Student: The target is a bacterial DUF1330 domain-containing protein: MEENHQNINKEGLAVLSTFDESTPVFMLNYLNYKEQVSSTGKTGKETYKEYMKAAFPFFQKIEAEIIFKGKPMTTIIGPSEEKLWDEVLIVKYANKNEFFKLMQFKEYPRELRASALSDSRLICCKL

The starting design is a 79-residue minibinder: SIADRDTPVPELLAVLVALLKDPNPTAAQVDELERGVRKAYRRIAASPGAGTPKGQSELREAEMFLFLLEVIRKGEYRF

A model of the two together, with the target as the first chain:
């Protein structure tokens, strides 16, 4: 099936690469979980939980923290018929280089993360 | 050529940004930029200013450039 939502956006990396080294980076994860991961029979949500556990040692090697994790419940402003994301997760990185370090770990559980998700966005923000 | 001189880090970044946005970068363009980045890294690492905050910042940026060149080389890169 189409997995375009998991591909790196090179233009987005170009923008991130121009941030000042001291600027904190906020990565907004918008997540939709698979009903079931065919290889294991587990739900996407269970699998993403496993991914986060597997990713934890790598996050310990960089300066980053989860500053928000929540379940969208309802639209207050906007079209009410649009499906909400299953979860929103915001990770603050001390700077762009801390995020790039995370991308460079060869053993980072990328496939486990990818297997959990039916759709996703990772959007870079700064203050 | 950016590979044949002491190209400043901001100029290397500008070329990298252009390559990241290019839908069809050539292997030669990527290889030339990599050589320029590695040359700049060696120059800065050997300089008296290498230990300063500015020197350390530039060394970290050069390492980031090398990673992003690998992203470009793969054509399609999954997180």
């Amino acid at each position: 099936m189409e997995e375009n939502h998991q591909n790196i956006n090179k233009e987005g990396l170009a923008v991130l690469s121009t941030f000042d080294e001291s600027t904190p980076v906020f990565m907004l994860n918008y997540l939709n979980y698979k009903e079931q991961v065919s290889s294991t029979g587990k739900t996407g949500k269970e699998t993403y939980k496993e991914y986060m556990k597997a990713a934890f040692p790598f996050f310990q090697k960089i300066e980053a923290e989860i500053i928000f994790k929540g379940k969208p419940m309802t639209t207050i402003i906007g079209p009410s018929e649009e499906k909400l994301w299953d979860e929103v997760l915001i990770v603050k990185y001390a700077n762009k280089n801390e995020f790039f370090k995370l991308m460079q770990f060869k053993e980072y559980p990328r496939e486990l993360r990818a297997s959990a998700l039916s759709d996703s966005r990772l959007i870079c923000c700064k203050l | 050529s950016i590979a044949d001189r002491d190209t400043p880090v901001p100029e290397l970044l500008a070329v990298l940004v252009a390559l990241l946005k290019d839908p069809n970068p050539t292997a030669a363009q990527v290889d030339e930029l990599e050589r320029g980045v590695r040359k700049a890294y060696r120059r800065i690492a050997a300089s008296p200013g290498a230990g300063t905050p500015k020197g350390q910042s530039e060394l970290r940026e050069a390492e980031m450039f090398l990673f992003l060149l690998e992203v470009i080389r793969k054509g399609e890169y999954r997180f």

What is the site like?

Tutor: Mostly helical. The target offers nonpolar surface at Ile8, Leu13, Ala14, Phe100, Met103 and Tyr108, among polar and charged residues such as Gln6, Lys10, Ser17, Glu21 and Lys96. All the structures and binding changes here are computed predictions rather than experimental observations.

Student: What does tyrosine in place of Leu13 do in the binder's first helix?

Tutor: Its predicted effect is negative. Leucine rests against target Ser17, and tyrosine reaches Thr18 as well. Those small polar residues may offer too little to repay accommodating a ring.

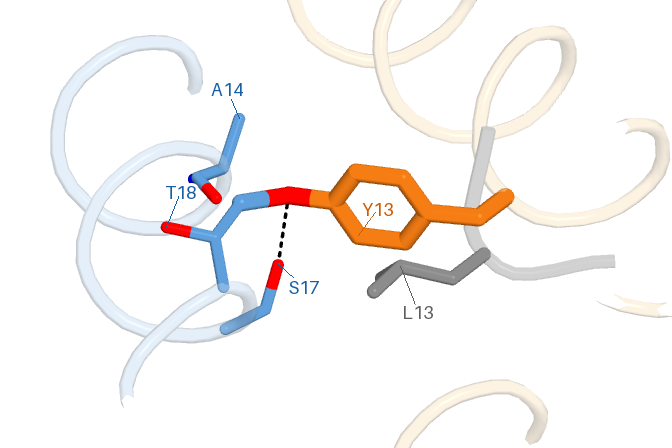
Tyrosine (orange) in place of binder Leu13 (gray), with target Ala14, Ser17 and Thr18 (blue). The close-ups each come from a single predicted structure, whose polar contacts are dashed; only those that persist from model to model count as bonds in the text.

Student: And histidine in place of Leu20, along the same helix?

Tutor: The prediction is strongly negative. Leucine lies against target Lys10 and Ala14, whereas this mutant cannot be placed reliably. A polar ring probably suits alanine's methyl and lysine's hydrocarbon stem poorly.

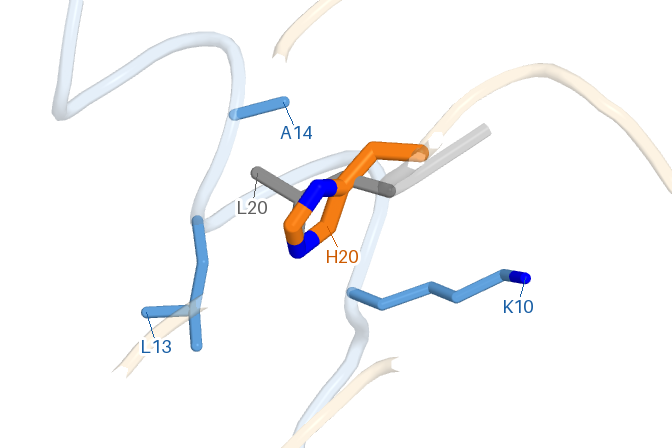
Histidine in place of binder Leu20, with target Lys10, Leu13 and Ala14.

Student: What about tryptophan in place of Leu20?

Tutor: Also strongly negative in the model, again without a dependable arrangement. Tryptophan is hydrophobic, so size and shape seem to matter here too.

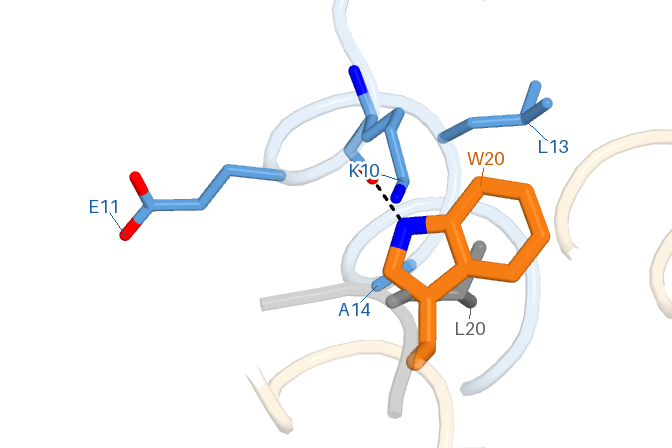
Tryptophan in place of binder Leu20, with target Lys10, Glu11, Leu13 and Ala14.

Student: How does glutamine in place of Gly75 fare, in the binder's tail?

Tutor: The predicted effect is neutral, so the starting design remains the current lead. Glycine only grazes target Lys10, and glutamine finds no lasting partner, though binder Lys74 gains a backbone hydrogen bond to Lys10.

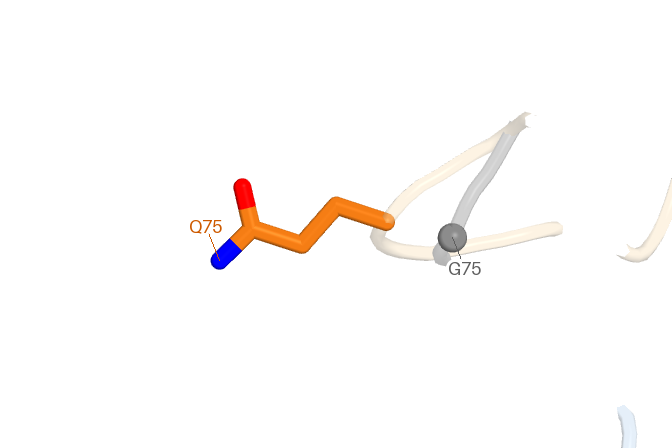
Glutamine in place of binder Gly75.

Student: And histidine in place of Phe65, in the third helix?

Tutor: The predicted effect is positive, and this mutant becomes the current lead. Neither residue holds a steady target contact, so the benefit may be indirect. Binder Tyr77 now lies against target Met103 and hydrogen-bonds to its backbone, while binder Arg78 meets target Ala114. Binder Leu13 and Phe79 leave target Ser17 and Ile8, respectively.

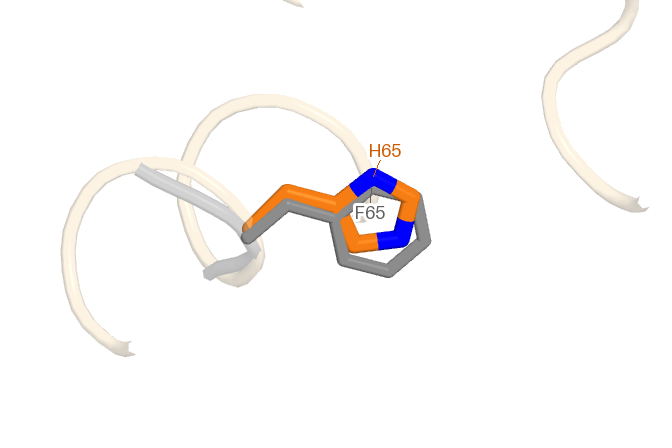
Histidine in place of binder Phe65.

Student: What comes of aspartate in place of Glu32, in the second helix?

Tutor: A negative predicted effect. Neither acid engages the target steadily, yet binder Tyr77 loses target Met103, and binder Arg78 loses a salt bridge to target Glu111. Other contacts form, and nothing local explains the result.

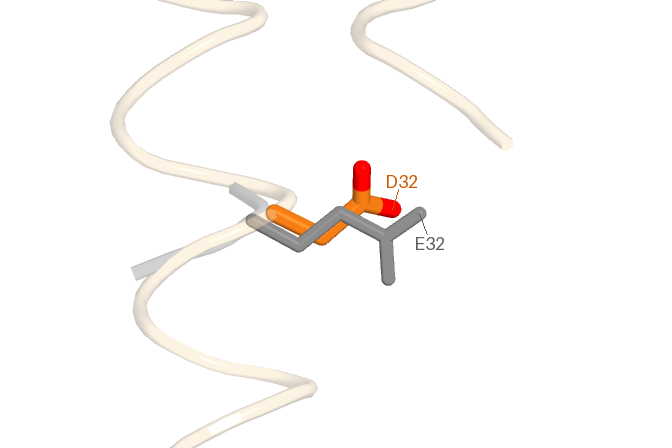
Aspartate in place of binder Glu32.

Student: How about methionine in place of Phe79, at the tail's tip?

Tutor: That computes as negative. The ring nestles among target Phe99, Leu102, Met103, Tyr108 and Arg113, and the residue makes a backbone hydrogen bond to Arg110. Methionine keeps only Phe99, Met103 and Tyr108, suggesting that a slim, flexible chain fills this space less well.

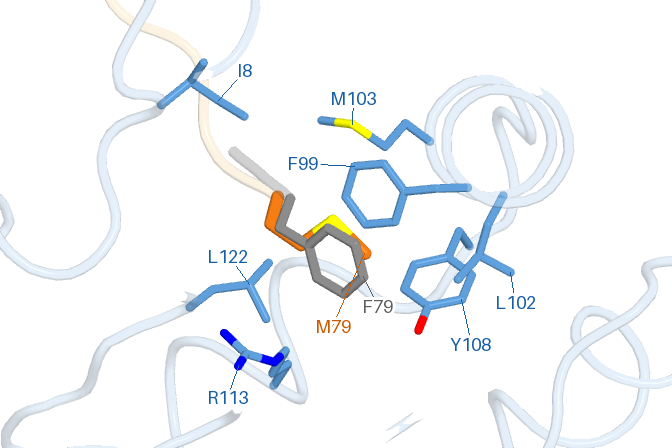
Methionine in place of binder Phe79, with target Phe99, Leu102, Met103, Tyr108 and Arg113.

Student: And valine in place of Leu20 with tyrosine in place of Phe79?

Tutor: Together their predicted effect is strongly negative. Valine retains target Lys10 and Ala14 and adds Glu11. Tyrosine gives up target Phe99, Leu102 and Arg113, meeting Ile8 and the Gln6 backbone instead. Its hydroxyl may be unwelcome in a nonpolar recess, but either substitution could be responsible.

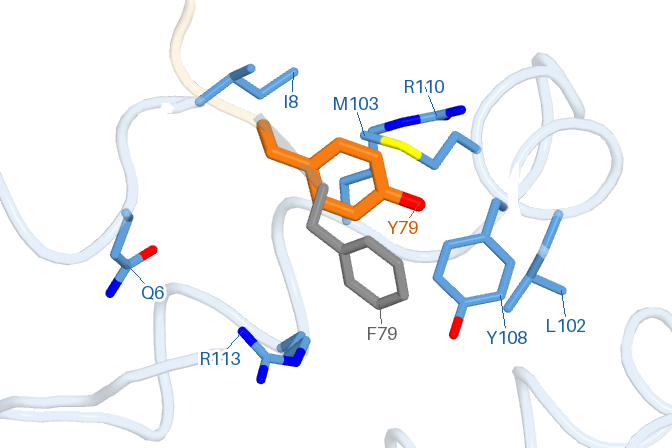
Tyrosine in place of binder Phe79, with target Gln6, Ile8, Met103, Tyr108 and Arg110.

Student: What does arginine in place of Met64 do in the third helix?

Tutor: The modelled effect is negative. Methionine fits against target Ser17, Lys96 and Phe100. Arginine keeps Phe100, forms a salt bridge with Glu21 and hydrogen-bonds to Asn97, but brings positive charge near Lys96. Binder Ser57 and Arg60 also lose target Glu21, and binder Glu61 loses Lys96, so the new pairing apparently displaces useful ones.

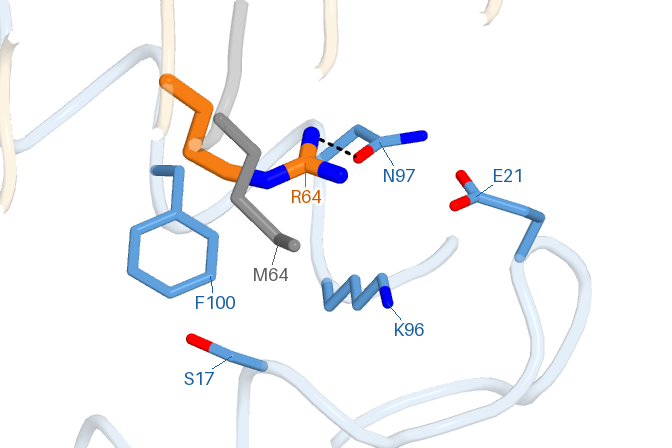
Arginine in place of binder Met64, with target Ser17, Glu21, Lys96, Asn97 and Phe100.

Student: What about proline in place of Ala18, proline in place of Glu63 and serine in place of Glu76?

Tutor: The prediction is positive, and all three join His65 in the current lead. Glu63, in the third helix, has no stable target partner, whereas Pro63 sits against target Phe100 and Lys101. Position 18 in the first helix stays unengaged, and position 76 in the tail still only brushes target Asn7. Binder Val17 gains target Ala14, and binder Phe67 gains target Ile8. Proline's compact ring plausibly suits Phe100, though the substitutions share the credit.

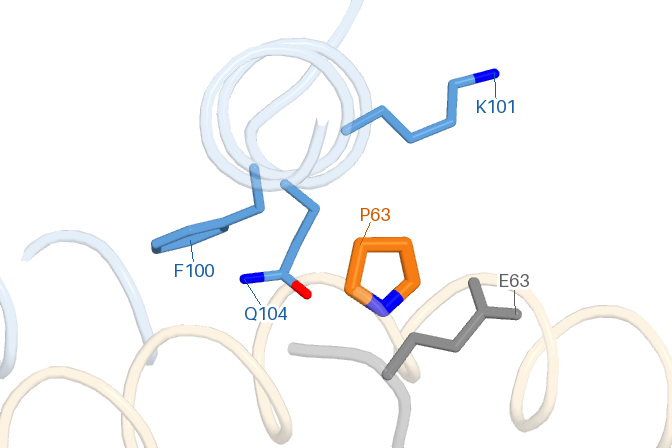
Proline in place of binder Glu63, with the old binder overlaid on the new pose beside target Phe100, Lys101 and Gln104.

Student: And proline in place of the binder's Leu13?

Tutor: Here the predicted effect is negative. The contact with target Ser17 disappears, and binder Leu20 loses target Lys10. Proline lacks a backbone amide hydrogen and may disturb this stretch of helix.

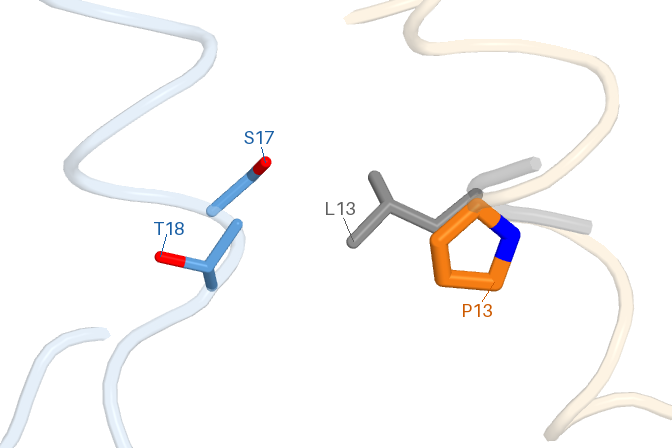
Proline in place of binder Leu13, with target Ser17 and Thr18.

Student: How does glutamine in place of Pro63 fare?

Tutor: It comes out strongly negative in the model. Proline's contacts with target Phe100 and Lys101 give way to a glancing touch on Gln104, and binder Phe67 loses target Ile8 and Leu13. This lone substitution shows that Pro63 matters, perhaps by setting how the helix lies.

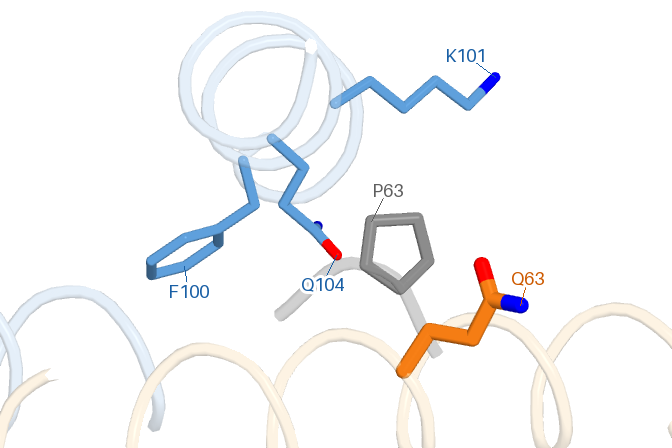
Glutamine in place of binder Pro63, with target Phe100, Lys101 and Gln104.

Student: What about tryptophan in place of Val71, further along that helix?

Tutor: A strongly negative prediction. Valine tucks against target Lys10 and Leu13, while the mutant has no trustworthy placement. The large indole probably lacks room.

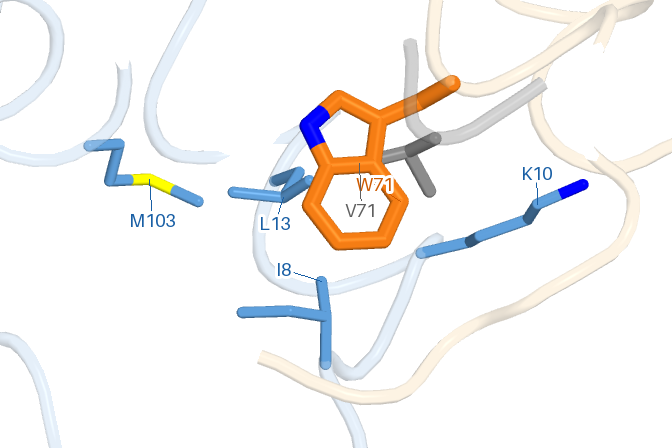
Tryptophan in place of binder Val71, with target Ile8, Lys10, Leu13 and Met103.

Student: And alanine in place of Pro18, glutamate in place of Gln29 and leucine in place of Phe79?

Tutor: Their computed effect is negative. Binder positions 18 and 29 make no persistent target contact before or after. In the current lead, Phe79 pairs backbones with target Gln6 and rests on Met103, Tyr108, Arg110 and Arg113. Leucine keeps only the backbone pairing, so losing the ring is a plausible cause, though not an isolated one.

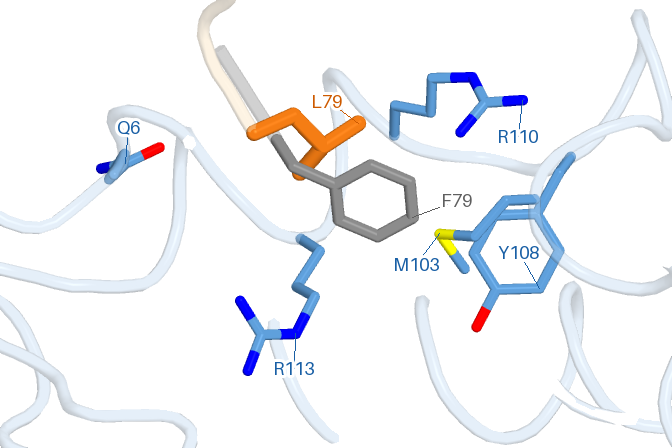
Leucine in place of binder Phe79, with target Gln6, Met103, Tyr108, Arg110 and Arg113.

Student: What comes of valine in place of Pro63 with glutamine in place of Gly75?

Tutor: The predicted effect is strongly negative. Valine leaves target Phe100 and Lys101 and merely skims Gln104, so being small and nonpolar seems insufficient. Glutamine, neutral earlier, may contribute too, since it loses the backbone hydrogen bond that Gly75 now makes to target Lys10.

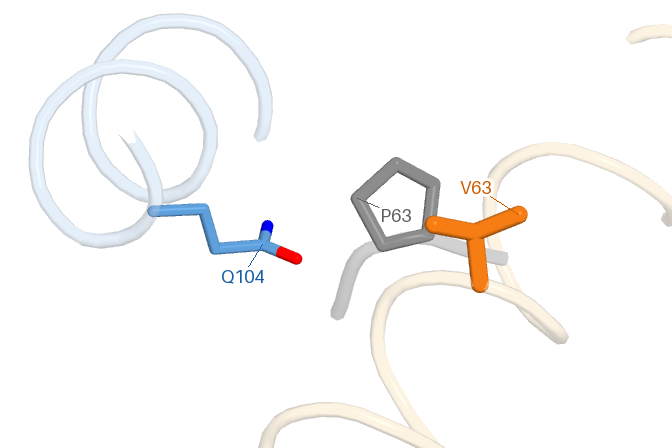
Valine in place of binder Pro63, with the old binder overlaid on the new pose beside target Gln104.

Student: How about isoleucine in place of the binder's Leu13 with methionine in place of Phe79?

Tutor: Negative, by prediction. Isoleucine lets go of target Ser17. Methionine gains target Ile8 but loses Tyr108 and Arg113. Both preserve hydrophobicity, which points toward shape at one or both positions.

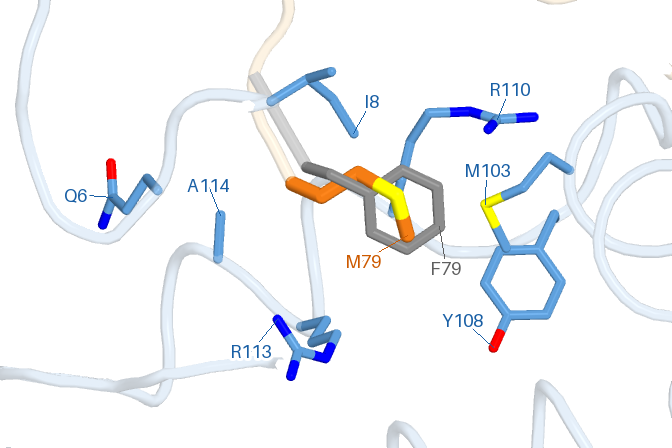
Methionine in place of binder Phe79, with target Gln6, Ile8, Met103, Tyr108, Arg110 and Arg113.

Student: And tryptophan in place of Phe67, in the third helix?

Tutor: That has a strongly negative predicted effect. Either ring touches target Ile8, Leu13, Phe100, Met103 and Gln104. However, binder Leu13, Val17 and Pro63 lose target Ser17, Ala14 and Phe100, respectively. The bigger ring may prop the surfaces apart.

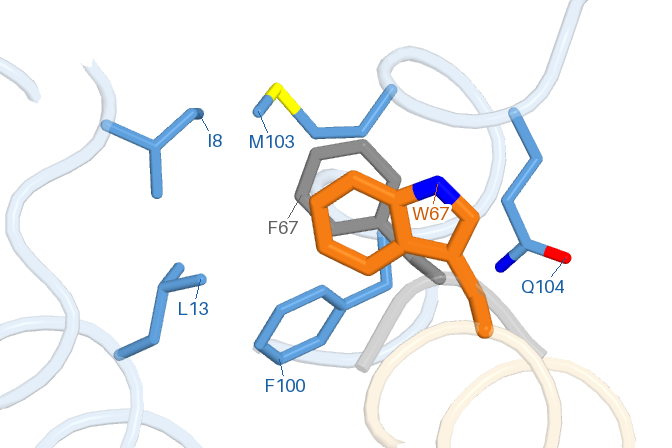
Tryptophan in place of binder Phe67, with target Ile8, Leu13, Phe100, Met103 and Gln104.

Student: What about histidine in place of Ser57, phenylalanine in place of Pro63 and glutamine in place of Phe79?

Tutor: The combination computes as strongly negative. Histidine preserves the third helix's hydrogen bond to target Glu21. Phe63 trades target Phe100 and Lys101 for Gln104, and Gln79 loses target Met103, Tyr108 and Arg110. Lost packing is a likely explanation, but the individual costs cannot be separated.

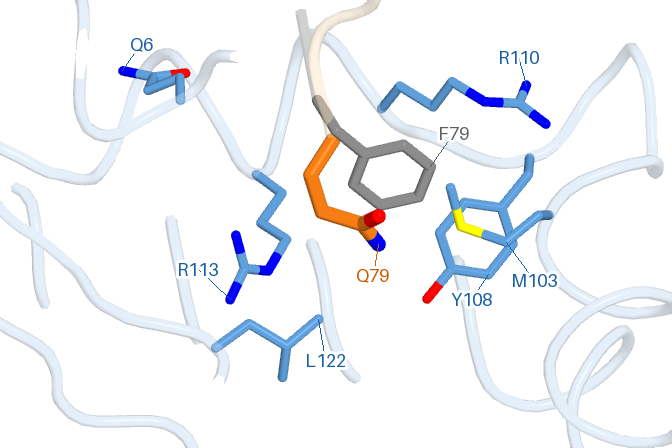
Glutamine in place of binder Phe79, with target Gln6, Met103, Tyr108, Arg110 and Arg113.

Student: And leucine in place of Lys21, in the first helix, with aspartate in place of Glu32?

Tutor: The predicted effect is positive, and both enter the current lead. Lysine only brushes target Ala14, whereas leucine settles against Lys10, Glu11 and Ala14, presumably covering their hydrocarbon portions. Asp32 remains unengaged and is negative alone in an earlier lead, so Leu21 is the likelier contributor, though it is not isolated. The gain comes despite binder Glu61 losing its salt bridge to target Lys96 and approaching the like-charged target Glu21.

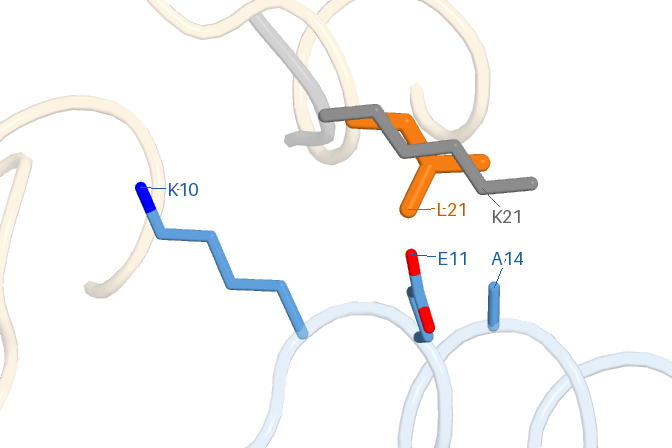
Leucine in place of binder Lys21, with target Lys10, Glu11 and Ala14.

Student: Which design is best overall?

Tutor: That mutant: SIADRDTPVPELLAVLVPLLLDPNPTAAQVDDLERGVRKAYRRIAASPGAGTPKGQSELREAPMHLFLLEVIRKGSYRF

It carries Pro18, Leu21, Asp32, Pro63, His65 and Ser76. Against the start, the predicted effect is strongly positive, and the interface is modelled with confidence.

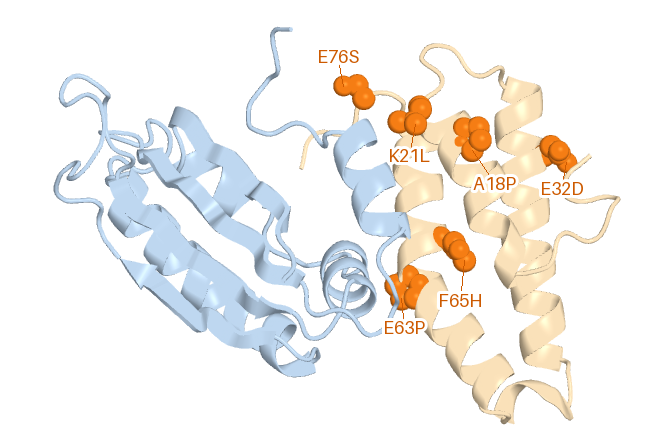
The final complex, with the target pale blue, the binder pale orange and side chains that differ from the start as orange spheres.

Student: What does this target want from a binder?

Tutor: The predictions favor closely fitted nonpolar side chains. On the binder's third helix, that means proline at 63, methionine at 64 and phenylalanine at 67 around target Phe100, with a compact valine at 71 beside target Lys10 and Leu13. On the first helix, they favor leucines at 13, 20 and 21, along the target's surface from Lys10 to Ser17.

In the tail, binder Tyr77 and Phe79 pair backbones with target Ile8 and Gln6, and the Phe79 ring rests on target Met103, Tyr108 and Arg110. Histidine is favored at binder position 65, without a direct contact to explain it.

The predictions argue against tryptophan at binder positions 20, 67 and 71, histidine at 20, arginine at 64, and the replacements tried for Leu13, Pro63 and Phe79. They favor a new contact when the surrounding fit largely survives it.